# Designing a nanobody against YabP

The starting design is a 113-residue nanobody that sits against strands and loops of the sporulation protein YabP, from Eubacteriales. All structures and binding effects here are model predictions, not experimental findings.

Target: MGFLEKLIRKKAPNGATAKRSRAMELHGQAIKYVTERVDENDNVVGRGGSISVRNGELLLFSSDKILLRADIASLDASYLLSGDGVVLTAPNLEEEGKERRYVAYFVYYRK

Starting nanobody: QVQLQESGGGLVQPGGSLRLSCAASGTIDGLDHMGWYRQAPGKERELVASIFPGDNTFYAESVEGRFTISRDNVKNTLYLQMNSLKPEDTAMYYCRDLITKSWGQGTQVTVSS

Predicted structure:
Amino acid sequence: MGFLEKLIRKKAPNGATAKRSRAMELHGQAIKYVTERVDENDNVVGRGGSISVRNGELLLFSSDKILLRADIASLDASYLLSGDGVVLTAPNLEEEGKERRYVAYFVYYRK
Amino acid sequence: QVQLQESGGGLVQPGGSLRLSCAASGTIDGLDHMGWYRQAPGKERELVASIFPGDNTFYAESVEGRFTISRDNVKNTLYLQMNSLKPEDTAMYYCRDLITKSWGQGTQVTVSS
């Protein structure tokens, strides 16, 4: 069980409708920065950006690129317990499906 | 595929201002995910500013407070207002559609004392 699993809600949506609804909640969310956990360290891999949902995909823009492009059906999106971010786990279509797990931190907290 | 054409570059004295424009044509669903980049001789192309839905903007630290990205979706035009220009801002400036990853041809900005 990884460190990030201790920081998220325990119930991630697993049905197609629920996954689409969760993704739409994230649409338009301004991003402060993005981290990726490597071993026991969180590395900042992007600053600024936004989440967009379009054509059945979630796109995480950060720094100078699409950091993650994910088919919503294959996406696990779990809010942090703090409410200030989301853990995104998916095969990254920008990288030929390489599995990625990013934590995207919000500019404005969701209530 | 979106096609992008920059304009508004030129020669300007330090402390001066320029407004860059980027005209978009092709698929027109708005300029919701756009960026300005620059490349100085011998350097890698770097992000200067980006704009996202809801007018969410991001600026490189070196230009924050001096540059403003904006857009006019009626005219399909992206703008970069550049104020308080410094010699270090000398570069070729490019606009980019972040969804299609399309680049413009670039417009030269030269700030010389």

Numbering is sequential along each chain, with no antibody scheme. In CDR1, H33 hydrogen-bonds to target S52 and rests against F61. In CDR2, F52 covers target G49, S50 and F61, N56 touches A30, and F58 lies over R47 and G48. In CDR3, L98 and I99 meet target F61, I99 also reaches R54, and K101 forms a salt bridge with E94. Framework residues Y37 and L47 contact target D64.

Each step makes substitutions in the template, the best design so far.

## Step 1: H33T

What does a smaller polar residue do in CDR1?

Prediction: Affinity is about unchanged, and the template stays. Threonine keeps the hydrogen bond to target S52 but leaves F61. The pose shifts, and new contacts, including a salt bridge from binder D32 to target R54, may offset the losses.

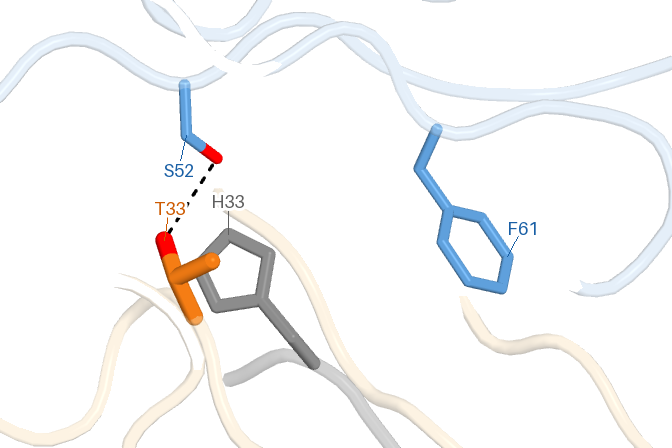
H33T beside target S52 and F61, with the old side chain gray, the new one orange and target residues blue. Each close-up shows one of several predicted models, with close polar atoms joined by dashes; the text follows the consensus of the predictions, so the two can differ.

## Step 2: I99F

How does an aromatic ring fare in CDR3?

Prediction: Predicted affinity decreases sharply. Phenylalanine keeps target R54 and F61 and adds L59, but binder H33 stops packing against target S52, and binder F58 leaves G48. The ring may unsettle the wider fit.

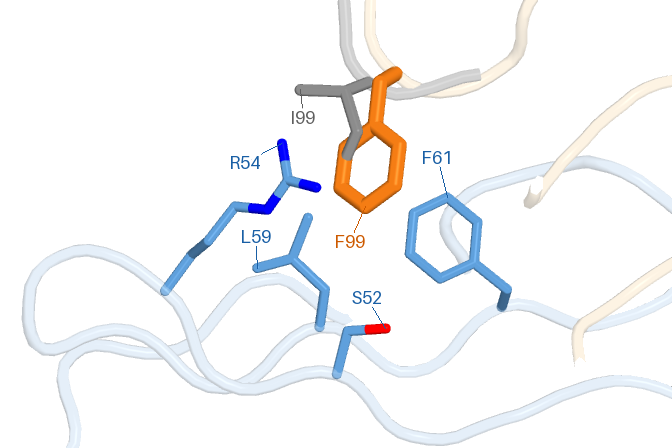
I99F with target S52, R54, L59 and F61.

## Step 3: R96K+K101Y

What follows from changing both of these basic CDR3 residues?

Prediction: The pair is disfavored by the calculation. Either residue at 96 only grazes target D64. Tyrosine at 101 meets target I66 but replaces the E94 salt bridge with a hydrogen bond. The lost charge pairing may matter, though neither substitution is tested alone.

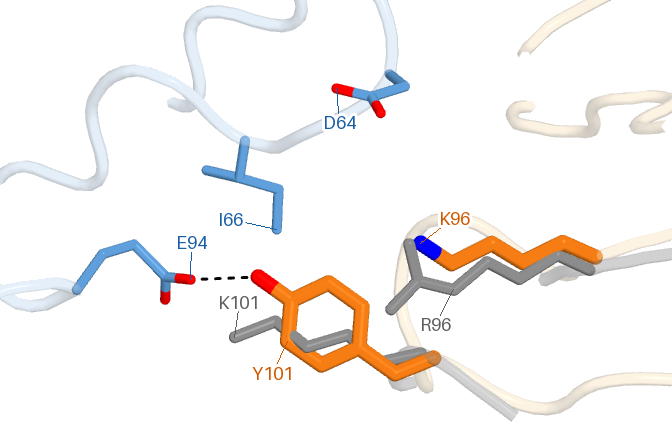
R96K+K101Y with target D64, I66 and E94.

## Step 4: P53I

What happens when isoleucine replaces this CDR2 proline?

Prediction: It is expected to hurt. Proline only brushes target S52, whereas isoleucine lies against G28 and S50. However, the pose shifts, and binder H33 moves its hydrogen bond from target S52 to S50, which may be a poorer arrangement.

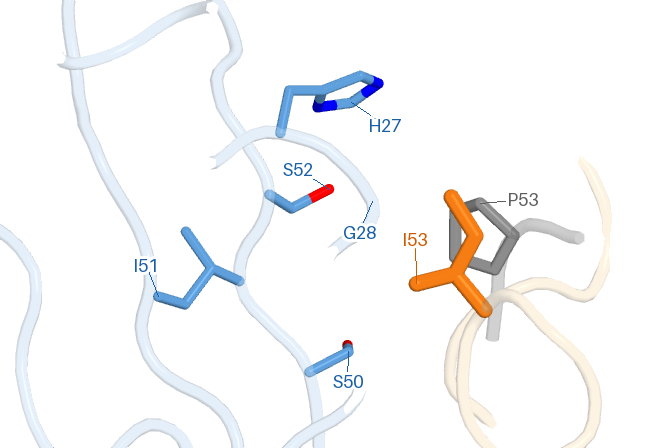
P53I with target H27, G28, S50, I51 and S52.

## Step 5: I99A

How much does side-chain size matter at 99?

Prediction: Alanine is strongly disfavored by the calculation, and no reliable pose emerges. A methyl group probably cannot fill the space isoleucine occupies against target R54 and F61.

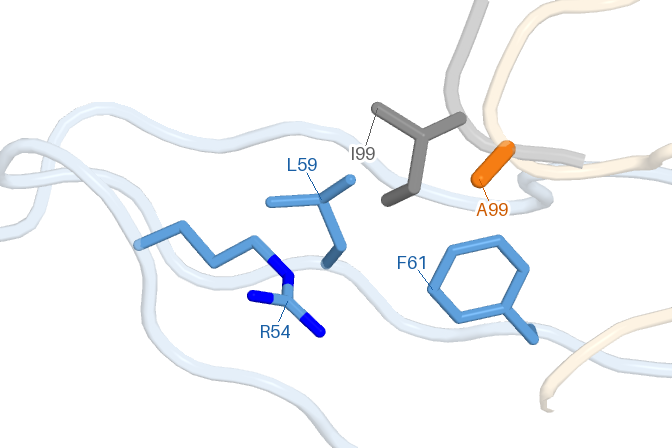
I99A with target R54, L59 and F61.

## Step 6: F52D

What if an acid replaces this CDR2 ring?

Prediction: Predicted affinity is far lower, and the nanobody's placement becomes uncertain. Phenylalanine covers target G49, S50 and F61, a patch with no positive charge to compensate a buried carboxylate.

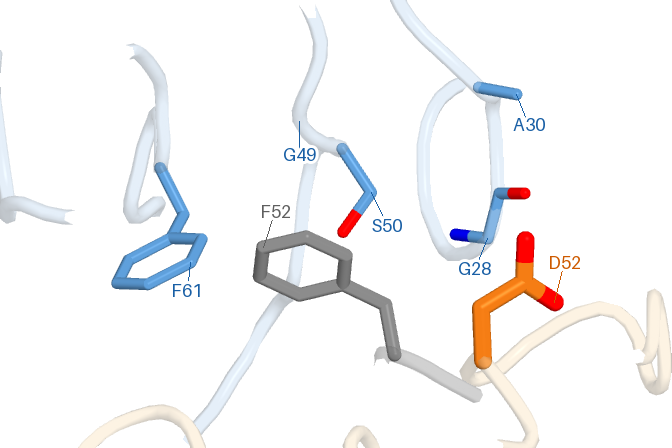
F52D with target G28, A30, G49, S50 and F61.

## Step 7: I99D

And an acid at 99, beside target R54?

Prediction: It is predicted to diminish binding greatly. Aspartate forms a salt bridge with R54 and still touches F61, but the same binder H33 and F58 contacts disappear as in step 2. Charge pairing seems a poor replacement for isoleucine's nonpolar fit.

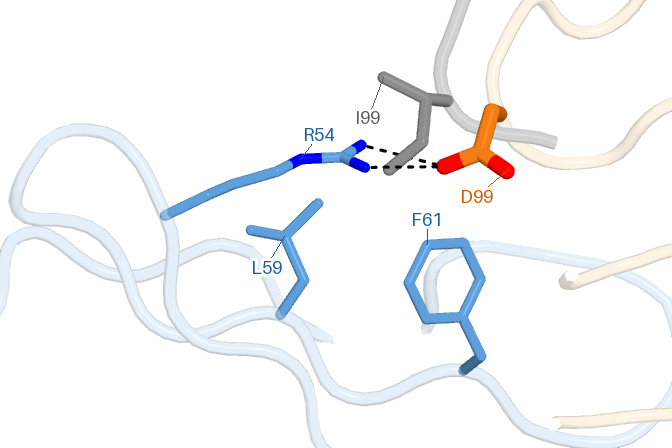
I99D with target R54, L59 and F61.

## Step 8: F52L

Can leucine stand in for phenylalanine?

Prediction: Predicted affinity decreases steeply, with no dependable pose. Leucine is also hydrophobic, so the patch around target G49, S50 and F61 seems to need the ring's size or flatness.

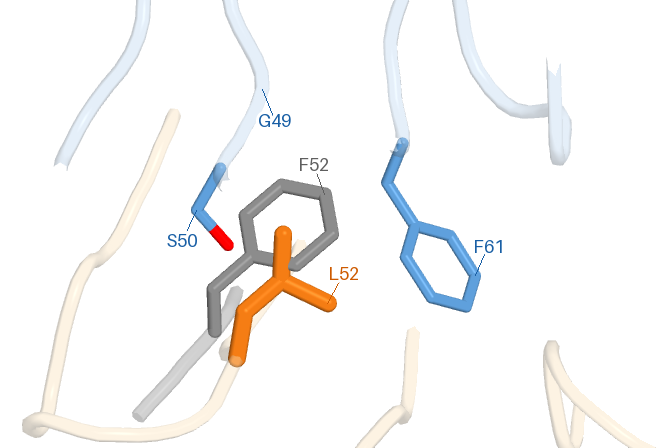
F52L with target G49, S50 and F61.

## Step 9: N56F+I99P

What do a ring in CDR2 and a proline in CDR3 do together?

Prediction: They are expected to hurt badly, and the pose is unresolved. They remove the asparagine touching target A30 and the isoleucine against R54 and F61. Either could be responsible.

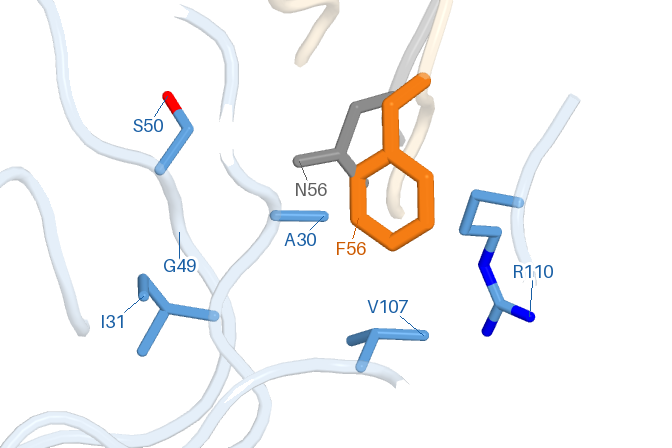
N56F with target A30, G49 and S50.

## Step 10: I28E

What does a negative charge do in CDR1?

Prediction: Predicted affinity increases, and this design becomes the template. Isoleucine has no lasting target contact, while glutamate forms a salt bridge with target R54. Unlike I99D, it gains that pairing without sacrificing an interface side chain, although binder Y37 packs less against target D64.

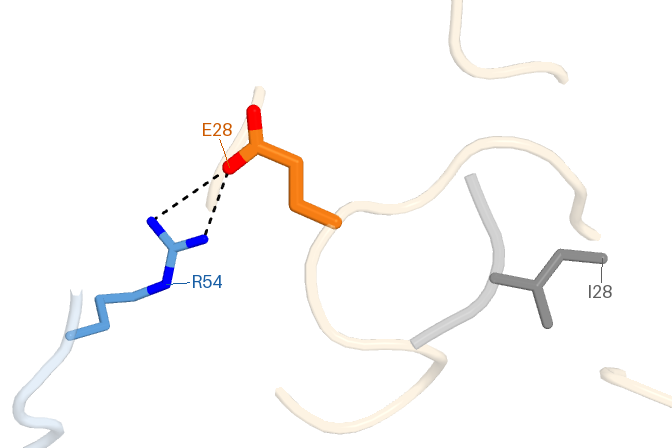
I28E with target R54, the old binder overlaid on the new pose.

## Step 11: H33W+I99Y

How does the interface respond to larger aromatics at both positions?

Prediction: Predicted affinity is much lower. Tryptophan keeps target S52 and F61 and adds L59 and I66. Tyrosine keeps target R54 and trades F61 for L59 and a hydrogen bond to N55. The result echoes I99F, but the pair's effects cannot be separated.

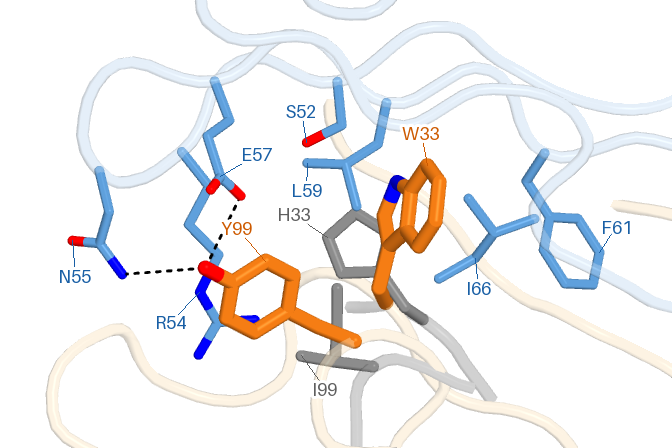
H33W+I99Y with target S52, R54, N55, L59, F61 and I66.

## Step 12: P53V+G54W

What comes of changing these neighbors in CDR2?

Prediction: The pair is predicted to boost binding and joins the template. Neither old residue holds a steady contact. Now valine meets target H27 and G28, and tryptophan lies on G28, where glycine leaves the backbone accessible. Binder N56 trades a hydrogen bond to target G49's backbone for bonds to G28's backbone and S50. The gain belongs to the pair.

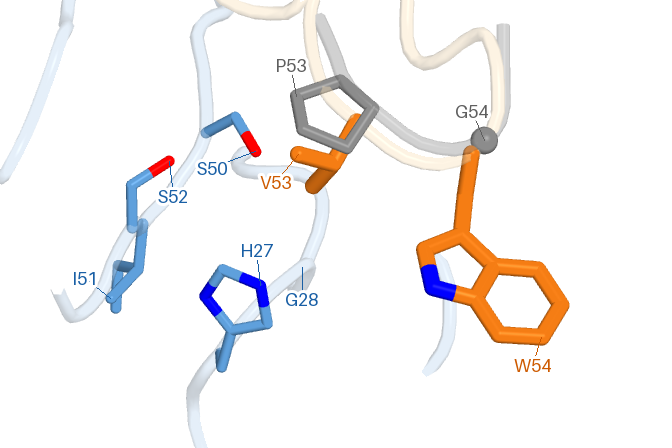
P53V+G54W with target H27, G28, S50, I51 and S52.

## Step 13: E28Q+N56L

What if 28 becomes neutral and 56 nonpolar?

Prediction: The calculation strongly disfavors this pair. Glutamine reduces the salt bridge with target R54 to a hydrogen bond. Leucine touches target A30 and S50 but cannot make asparagine's side-chain hydrogen bonds. Both losses may contribute.

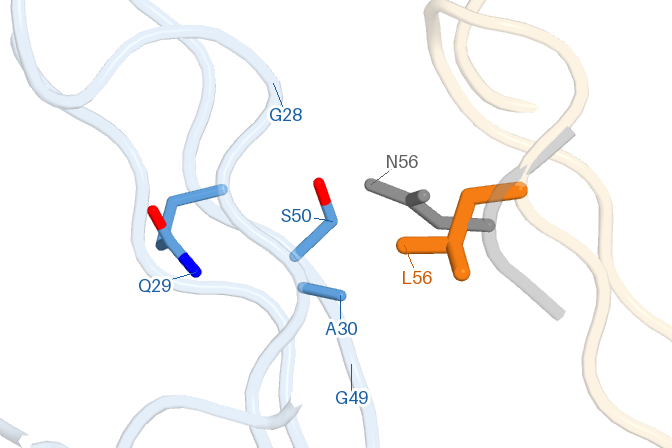
N56L with target G28, Q29, A30, G49 and S50.

## Step 14: V53T

Does swapping a methyl for a hydroxyl matter here?

Prediction: Predicted affinity is lower. Threonine keeps target G28 but loses H27. Given P53I's result on the earlier template, this position may need both a compact shape and a nonpolar surface.

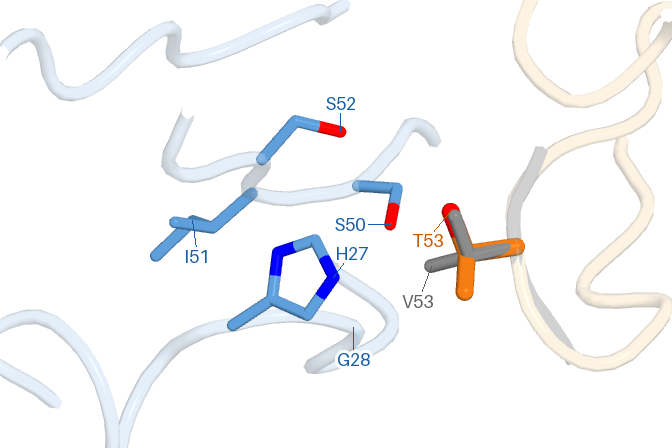
V53T with target H27, G28, S50, I51 and S52.

## Step 15: F58I

How does a branched chain compare with this CDR2 ring?

Prediction: Isoleucine is favored by the calculation and enters the template. It leaves target R47, keeps G48 and adds G49 and S62. It may fit this glycine-rich stretch more closely, even though binder F52 loses target G49 and binder I99 loses F61.

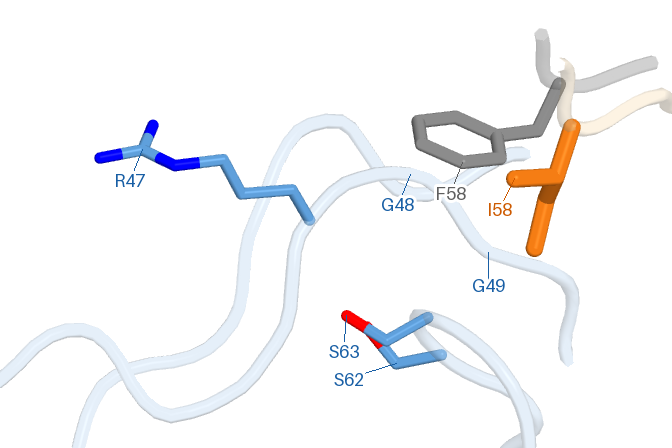
F58I with target R47, G48, G49, S62 and S63.

## Step 16: D29Y

What does tyrosine do in place of this CDR1 acid?

Prediction: It is expected to hurt. In this template, binder D29 also forms a salt bridge with target R54. Tyrosine stays against R54 and hydrogen-bonds to N55, which apparently does not repay the lost charge.

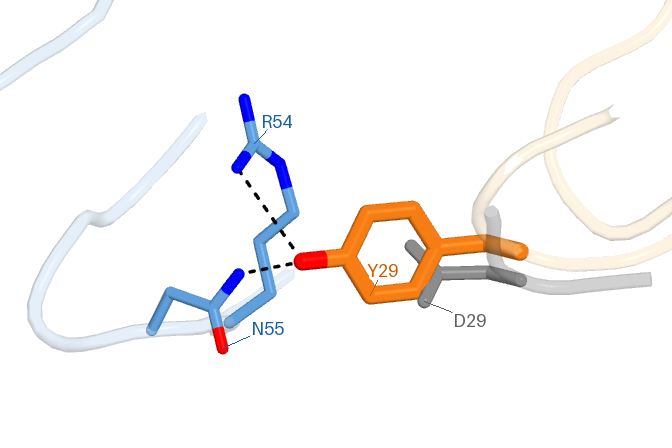
D29Y with target R54 and N55.

## Step 17: N56K

What about a long, charged side chain at 56?

Prediction: Predicted affinity decreases markedly. Lysine retains target A30 and the bond to G28's backbone but loses S50, while binder I58 leaves target S62. A short amide seems better suited to this spot.

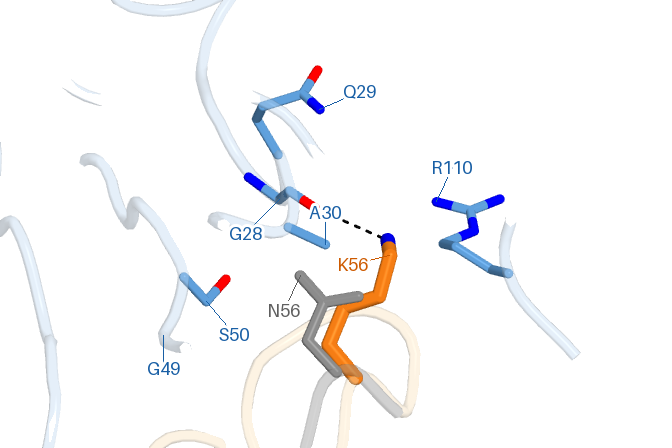
N56K with target G28, Q29, A30, G49 and S50.

## Step 18: F52L

How does leucine fare on the present template?

Prediction: It is again predicted to diminish binding greatly. Leucine keeps target S50 and F61 and adds G49, but binder N56 loses its hydrogen bond to S50. The ring may help organize CDR2 as well as cover the target.

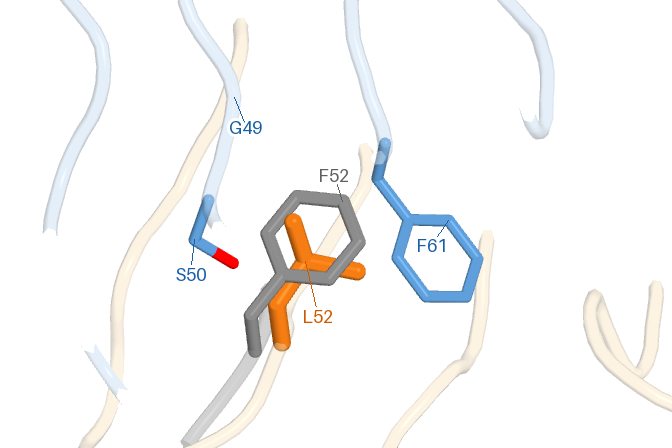
F52L with target G49, S50 and F61.

## What the target wants

The best design carries I28E+P53V+G54W+F58I. Its predicted affinity is far higher than the starting design's, and its modelled interface is confident.

Final nanobody: QVQLQESGGGLVQPGGSLRLSCAASGTEDGLDHMGWYRQAPGKERELVASIFVWDNTIYAESVEGRFTISRDNVKNTLYLQMNSLKPEDTAMYYCRDLITKSWGQGTQVTVSS

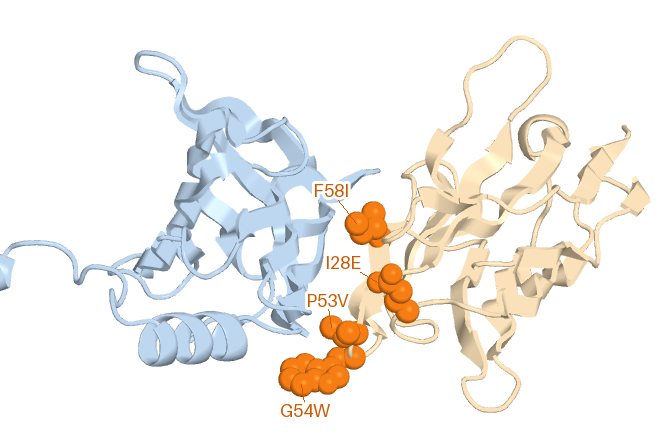
The final complex, target pale blue and binder pale orange, with side chains that differ from the start as orange spheres.

The predictions favor acids at binder 28 and 29 to pair with target R54, and probably lysine at 101 for E94. They favor phenylalanine at 52 over target S50 and F61, and isoleucine at 99 against R54. Binder 33 hydrogen-bonds to target S52 as either histidine or threonine.

Elsewhere in CDR2, they favor valine at 53 together with tryptophan at 54 over target H27 and G28, asparagine at 56 for polar contacts with G28 and S50, and isoleucine at 58 along G48, G49 and S62.

They argue against losing the ring at 52, making 99 smaller, aromatic or acidic, putting threonine at 53 or lysine at 56, and trading salt bridges for neutral contacts. A side chain that touches more of YabP is often still disfavored, apparently when it disturbs its neighbors' fit.